Substitutions in a minibinder against a Ruegeria atlantica nuclear transport factor 2 family protein

Target sequence: MSDKDRMDALARQYLQAIESGDVSEMLNLFAEDATATSPISGKQPARDFYANVMKITHDRTTVHKNTFADTSGAPQMAVHFNYTRTIHDGHPETIECVDLFELSEDKSRFKSVRIIYDTAPVLVDFGEA

Starting binder sequence: MSREELIREVEEAIRKVEEEKAKLKEIAAVIVKMMKNREAISEEFYRLLAEALRQALKQLFQAYYLEYDLREILRKLERGEL

Folding the sequences together gives this model.
């Protein structure tokens, strides 16, 4: 399997795990001690980040826009997508995400993710009064 | 304490978390309003406001997580599982 095929599969599986909200499905894509960094919460274990956000989100959908590889062949990739979800009793809101991943040496799993999106509209996500 | 009394106590805790969420949203909205006056504030003050906003949003996420856990406890009490 080529590196391109591995990265395409990981991107597909990542977005599917987001949509399902299944924490185990998501964590199967990550190394045991993997980290997640978000613009709001900072760096934490990936297991903690995904467990918490899946508690409060529902009706999750994604629209894949692109998947990027490192031009020098380093074990890194990025996924560009629109992510729509409802937080608690709010209404559906869409954020445009670019998630940057470090991969394991064999490129089979994520060692880390850095999640990037515009934080200014986040108040709309909580049903701003 | 009876199960009915426990239910009332958990319901009160949920109301307090709902109040905290509302206050955090108001605080974040004030900070955003100040940041929108970009030309009226220094670059240093803008950066301090941005960090305060980040902290307010972080606390708001934590309040949502707490509310979820309390509502799970309430559901179990109501079903007689506790």
């Amino acid at each position: 399997m080529s590196d391109k095929d591995r990265m395409d599969a990981l991107a597909r599986q990542y977005l599917q795990a987001i949509e399902s909200g299944d924490v185990s499905e998501m964590l199967n894509l990550f190394a045991e001690d993997a980290t997640a960094t978000s613009p709001i919460s900072g760096k934490q274990p990936a297991r903690d980040f995904y467990a918490n956000v899946m508690k409060i989100t529902h009706d999750r959908t994604t629209v894949h826009k692109n998947t990027f590889a490192d031009t020098s062949g380093a074990p890194q990739m990025a996924v560009h997508f629109n992510y729509t979800r409802t937080i608690h009793d709010g209404h559906p809101e869409t954020i445009e995400c670019v998630d940057l991943f470090e991969l394991s040496e064999d490129k089979s799993r994520f060692k880390s993710v850095r999640i990037i999106y515009d934080t200014a509209p986040v108040l709309v996500d909580f049903g701003e009064a | 304490m009876s199960r009915e009394e426990l239910i009332r106590e958990v319901e009160e805790a949920i109301r307090k978390v709902e109040e905290e969420k509302a206050k955090l949203k108001e605080i974040a909205a004030v900070i955003v309003k100040m940041m929108k006056n970009r030309e009226a504030i220094s670059e240093e003050f803008y950066r301090l406001l941005a960090e305060a906003l980040r902290q307010a949003l972080k606390q708001l996420f934590q309040a949502y997580y707490l509310e979820y856990d309390l509502r799970e406890i309430l559901r179990k009490l109501e079903r007689g599982e506790l």

The site combined hydrophobic target residues, including Ile40, Ile56, Leu123 and Phe126, with the polar Asn52, Lys55 and His88. The 82-residue binder initially met it mostly through its second helix, while the first reached Leu123 and Phe126. All structures and outcomes here come from computation, with no affinity measured. Each candidate was built on and compared with the baseline, the best design up to that point. Substitutions always refer to the binder.

Tyr68Gln, in the second helix, was predicted to impair binding. The tyrosine had rested against the target's Lys55, and with glutamine the complex could not be modelled reliably. A broad ring may support lysine's long hydrocarbon stem better than an amide does.

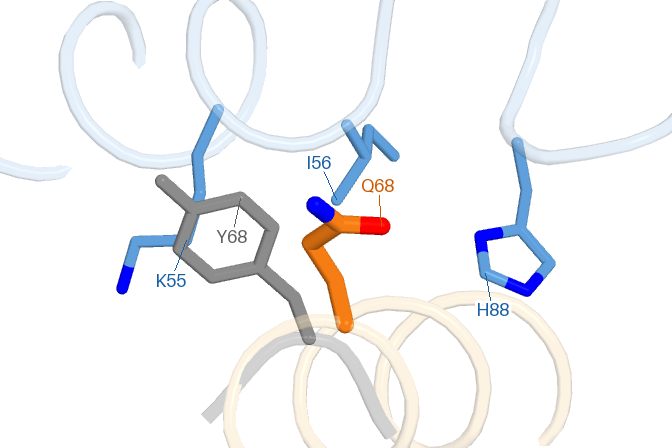
Tyr68Gln near target Lys55, Ile56 and His88, with the old side chain gray, the new one orange and target residues blue. The close-ups each come from a single predicted structure, whose polar contacts are dashed; the discussion ignores those that don't recur across predictions.

Arg71Gln left predicted affinity essentially unchanged. Neither residue held a steady contact with the target, suggesting that this charge mattered little, although the binder's Phe61 lost touch with target Val122. The baseline stayed.

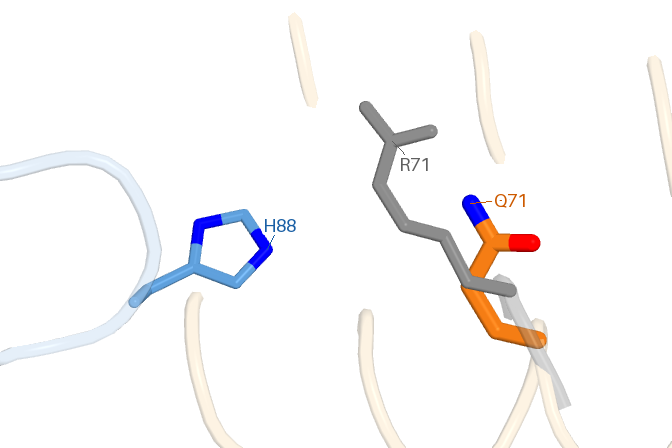
Arg71Gln near target His88.

With Leu57Val, predicted affinity rose sharply. Leucine had packed against target Ile40 and Leu123, whereas valine met Leu123 and Phe126. In the binder's first helix, Lys25 traded its contacts with Phe126 for a salt bridge to Asp89, Ala29 reached Gly127, and Val32 reached Val124. The smaller side chain may have let both helices settle differently against the target. This candidate became the baseline.

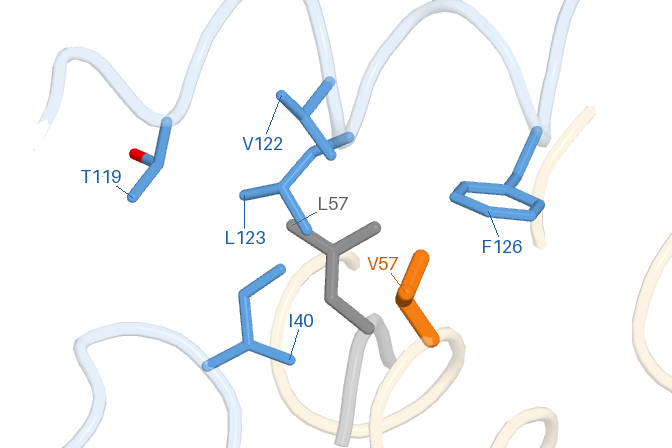
Leu57Val among target Ile40, Thr119, Val122, Leu123 and Phe126.

Lys21Arg and Phe61Pro together had a strongly negative predicted effect. Lys21 had hydrogen-bonded to target His88, and Phe61 had nestled among Ile40, Ile56, Ile87 and Phe126; the candidate had no dependable binding orientation. Proline removes that ring and tends to disrupt helices, making it the likelier cause, but neither substitution was tested alone.

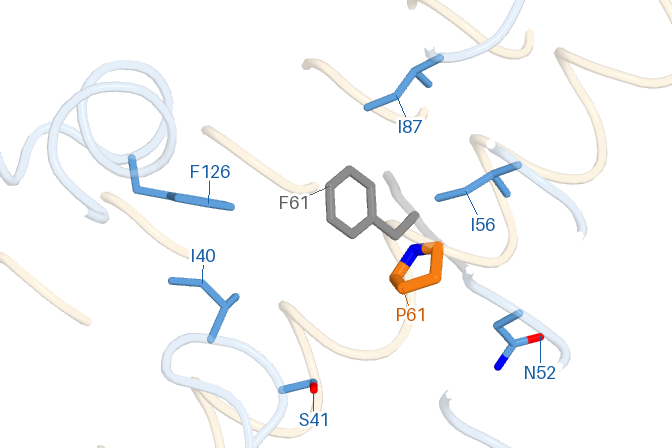
Phe61Pro among target Ile40, Ser41, Asn52, Ile56, Ile87 and Phe126.

Phe45Leu with Gln62Asp outperformed the baseline in silico, and both were carried forward. Neither second-helix position made steady contact with the target before or after, so the contacts did not explain the gain, and neither substitution could be credited individually.

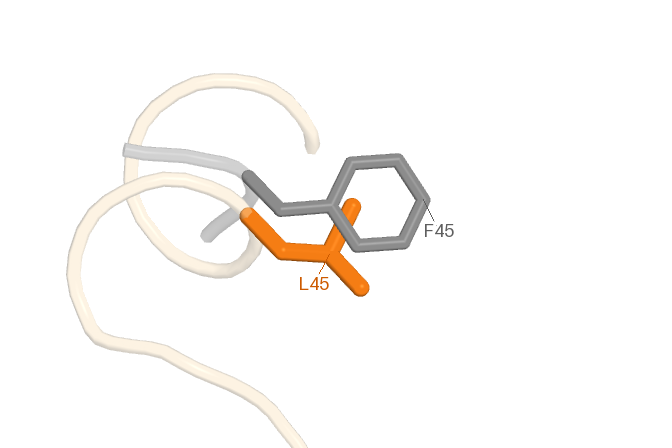
Phe45Leu, with no target residue close enough to be drawn.

Asp69Glu was predicted to diminish binding greatly. Aspartate had formed a salt bridge with target Lys55, and the glutamate candidate gave no trustworthy model of the complex. Since the charge was preserved, side-chain length probably mattered.

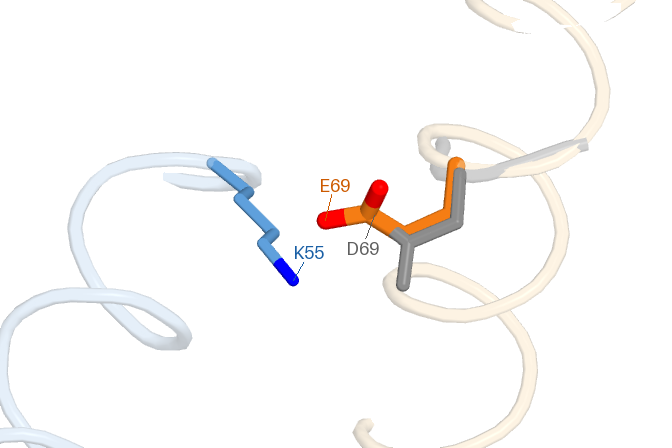
Asp69Glu beside target Lys55, with the candidate laid onto the earlier design's pose.

Tyr64Leu had a roughly neutral predicted effect and was not adopted. Tyrosine had packed against target Ile56, Ile87 and His88, and leucine kept Ile56 and His88. The binder also lost the links from Lys25 to Asp89 and from Glu67 to His88. A nonaromatic hydrophobic side chain was apparently adequate here.

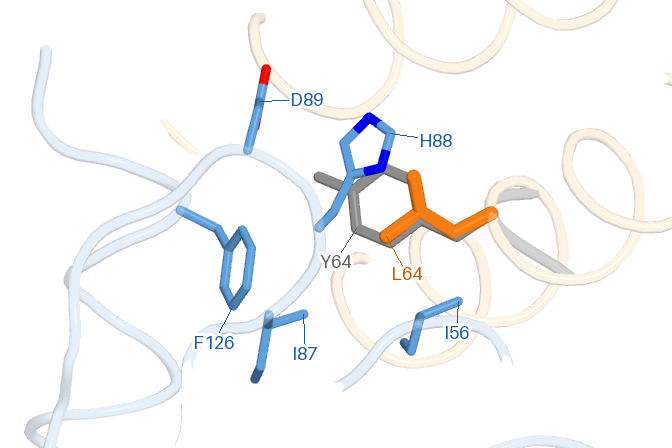
Tyr64Leu among target Ile56, Ile87, His88, Asp89 and Phe126.

Phe61Tyr lowered predicted affinity. The ring kept its target partners, Ile40, Ile56, Ile87 and Phe126, but the added hydroxyl may have been poorly suited to such nonpolar surroundings. Nearby, the binder's Val57 gained Ile40, while Leu53 lost Val124 and Arg54 lost Leu123.

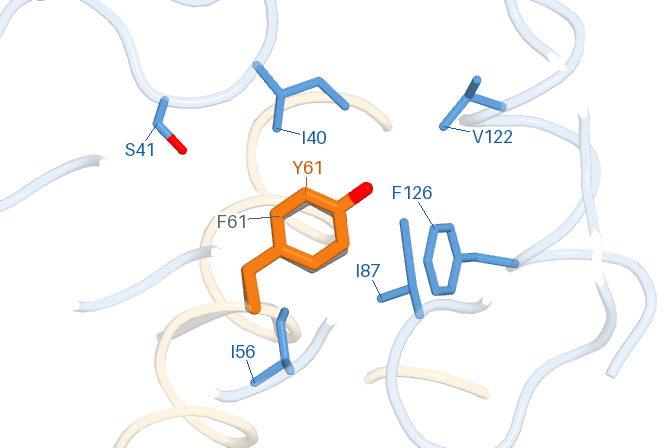
Phe61Tyr among target Ile40, Ser41, Ile56, Ile87, Val122 and Phe126.

Leu53Phe underperformed badly in silico. Leucine had lain against target Leu123 and Val124; phenylalanine instead met Val122, Leu123 and Phe126. Despite some new packing elsewhere, the binder's first helix lost the salt bridges from Lys25 to Asp89 and Lys36 to Glu128, along with Val32's hold on Val124. The bulkier ring may have displaced that helix.

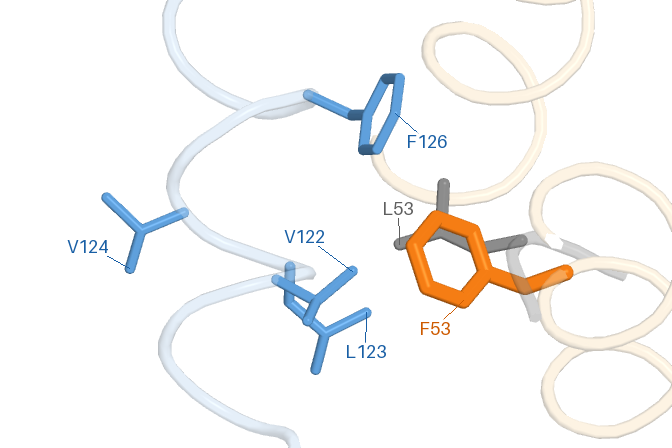
Leu53Phe against target Val122, Leu123, Val124 and Phe126.

The predicted effect of Glu67Lys was strongly negative. Glutamate had hydrogen-bonded to target His88, whereas lysine merely lay against it, and the binder's Leu53 and Arg54 lost their packing on Val124 and Leu123, respectively. The histidine seemed to favor an acidic hydrogen-bond acceptor over a positive charge.

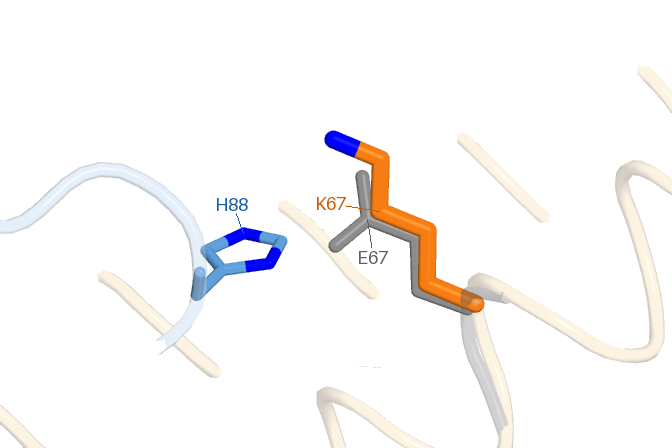
Glu67Lys beside target His88.

Lys21Glu, in the first helix, was predicted to improve binding and entered the baseline. Lysine had packed against target His88, while glutamate only grazed it. A more favorable charge near the histidine was possible, but no new contact accounted for the gain.

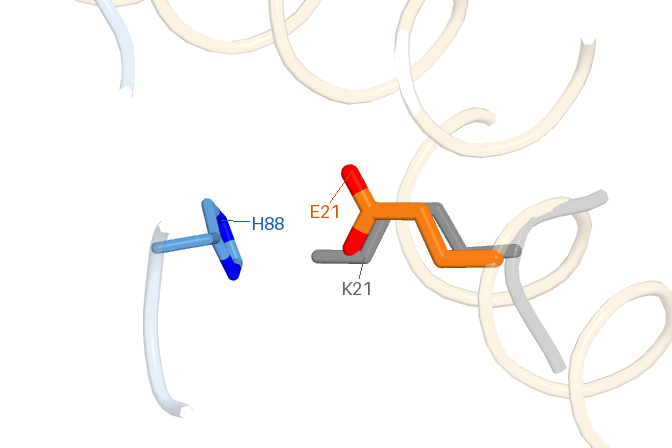
Lys21Glu beside target His88.

Predicted affinity fell steeply with Arg54Asp. Arginine had packed against target Ile40 and hydrogen-bonded to its backbone; aspartate scarcely reached Pro39 and Ile40. The binder's first helix also shifted its contacts toward Phe126, with Ala29 losing Gly127, Val32 losing Val124 and Lys36 losing Glu128. A short acid presumably could replace neither arginine's reach nor its hydrogen-bond donors.

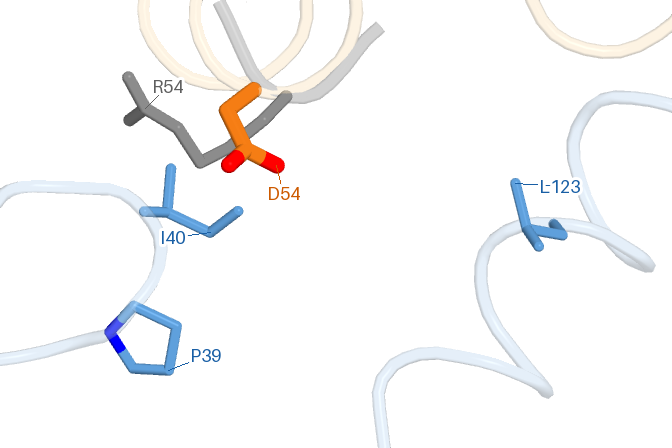
Arg54Asp near target Pro39, Ile40 and Leu123.

Leu60Lys was predicted to impair binding severely. Leucine's packing against target Phe126 gave way to hydrogen bonds with the backbone of Phe126 and Ala129, while the binder's Ala29, Leu53 and Val57 lost contact with Gly127, Val124 and Leu123, respectively. The new polar bonds apparently did not compensate for the lost hydrophobic packing.

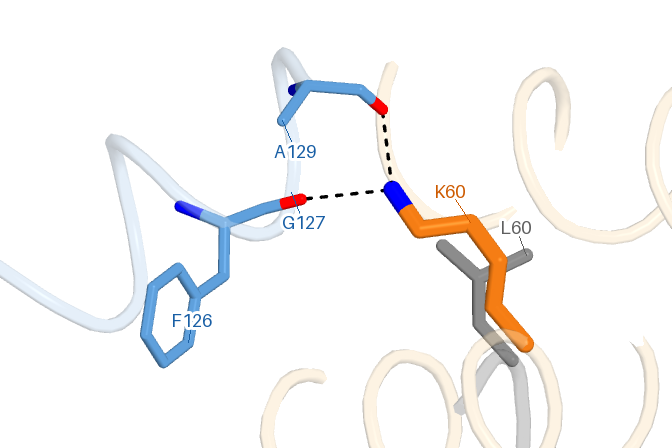
Leu60Lys near target Phe126, Gly127 and Ala129.

Glu21Asp caused a large drop in predicted affinity. Both acids only brushed target His88, and the binder's Leu53 lost Val124. Negative charge alone therefore could not explain why glutamate had beaten lysine. Aspartate's shorter reach or lower helix propensity may have contributed, though the contacts left this unresolved.

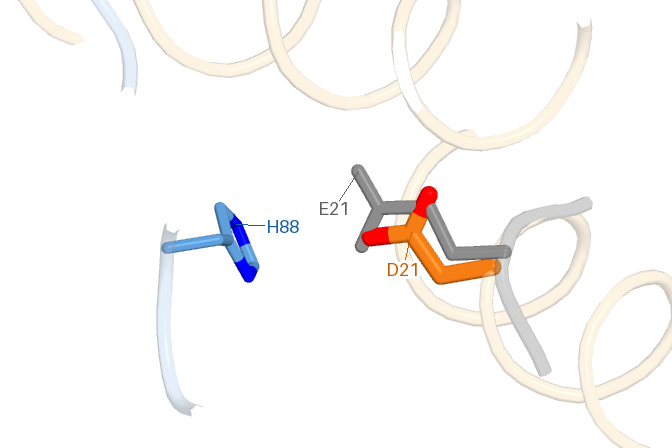
Glu21Asp beside target His88.

Tyr64Gln fell far short of the baseline in silico. Tyrosine's packing against target Ile56, Ile87 and His88 gave way to an uncertain binding arrangement. Because leucine had been tolerated, glutamine's polarity was a likelier problem than the missing ring.

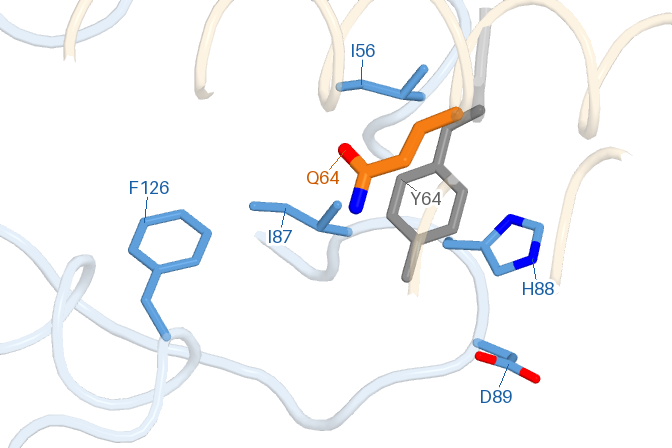
Tyr64Gln among target Ile56, Ile87, His88, Asp89 and Phe126.

For Tyr64Arg, the predicted effect was also strongly negative. No reliable placement emerged to replace tyrosine's contacts with target Ile56, Ile87 and His88. Arginine is large but charged, so this position seemed to need hydrophobic surface more than size alone.

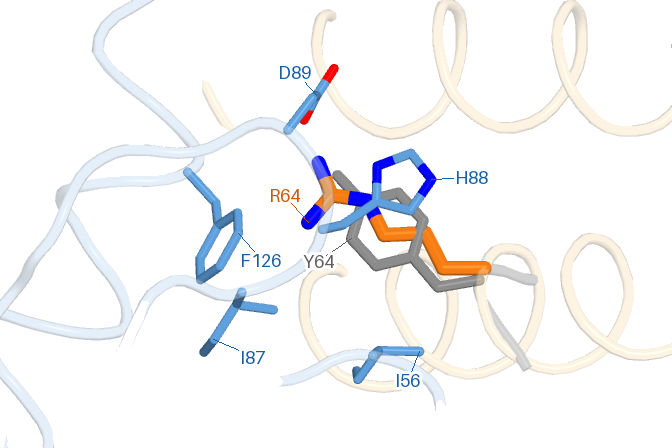
Tyr64Arg among target Ile56, Ile87, His88, Asp89 and Phe126, with the candidate laid onto the earlier design's pose.

Val32Trp combined with Lys58Leu was predicted to diminish binding. Tryptophan kept valine's contacts with target Val124 and Gly127 and added Glu128, while leucine kept lysine's contact with Ser41 and added Ile40. However, the binder's Lys36 lost its salt bridge to Glu128, and Leu53 lost Val124. Tryptophan may have crowded these neighbors, but the two effects could not be separated.

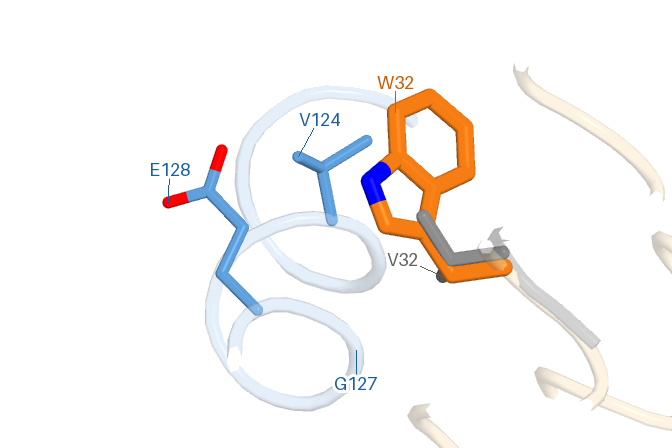
Val32Trp against target Val124, Gly127 and Glu128.

Asp69Glu, repeated on the baseline that now carried Glu21, again lowered predicted affinity sharply. This time glutamate retained the salt bridge to target Lys55, while the binder's Leu53 lost Val124. The longer side chain may have made the bridge with a less favorable geometry, although the contacts did not establish this.

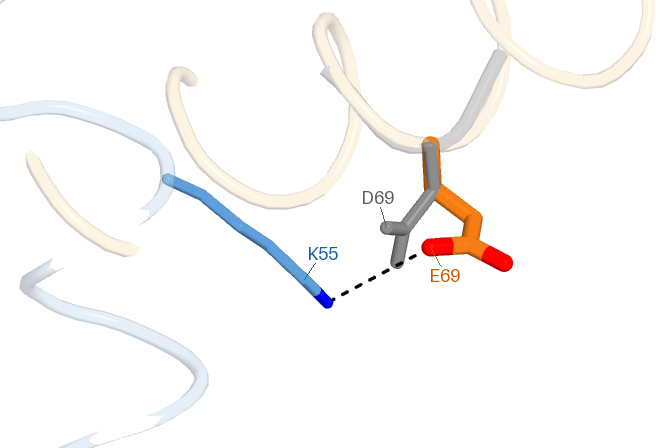
Asp69Glu beside target Lys55.

The best design overall carried Lys21Glu, Phe45Leu, Leu57Val and Gln62Asp. It had a confidently modelled interface and far outperformed the starting binder in silico.

Final binder sequence: MSREELIREVEEAIRKVEEEEAKLKEIAAVIVKMMKNREAISEELYRLLAEALRQAVKQLFDAYYLEYDLREILRKLERGEL

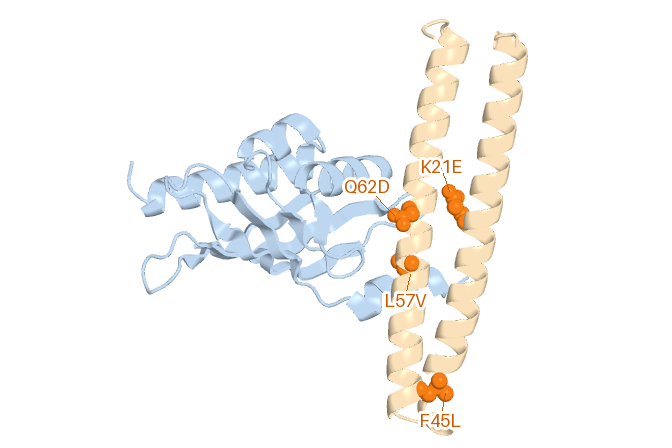
The final complex, with the target pale blue, the binder pale orange and side chains that differ from the start shown as orange spheres.

The predictions favored a closely fitted hydrophobic center. On the binder, that meant Leu53, the small Val57 and Leu60 against the target's Leu123, Val124 and Phe126 patch, Phe61 among Ile40, Ile56, Ile87 and Phe126, and tyrosine or leucine at 64 against Ile56 and His88. Around this center they favored the binder's long, hydrogen-bond-donating Arg54 at the Ile40 backbone, Glu67 and Glu21 near His88, and the Tyr68 ring and short Asp69 at Lys55. Salt bridges from binder Lys25 and Lys36 to target Asp89 and Glu128 completed the rim, though these were never substituted directly.

The predictions disfavored extra bulk at binder position 53, a hydroxyl on the ring at 61, lysine at 60 or 67, and glutamine or arginine at 64. They also argued against treating aspartate and glutamate as interchangeable at 21 and 69, or accepting a new contact at the expense of the surrounding fit.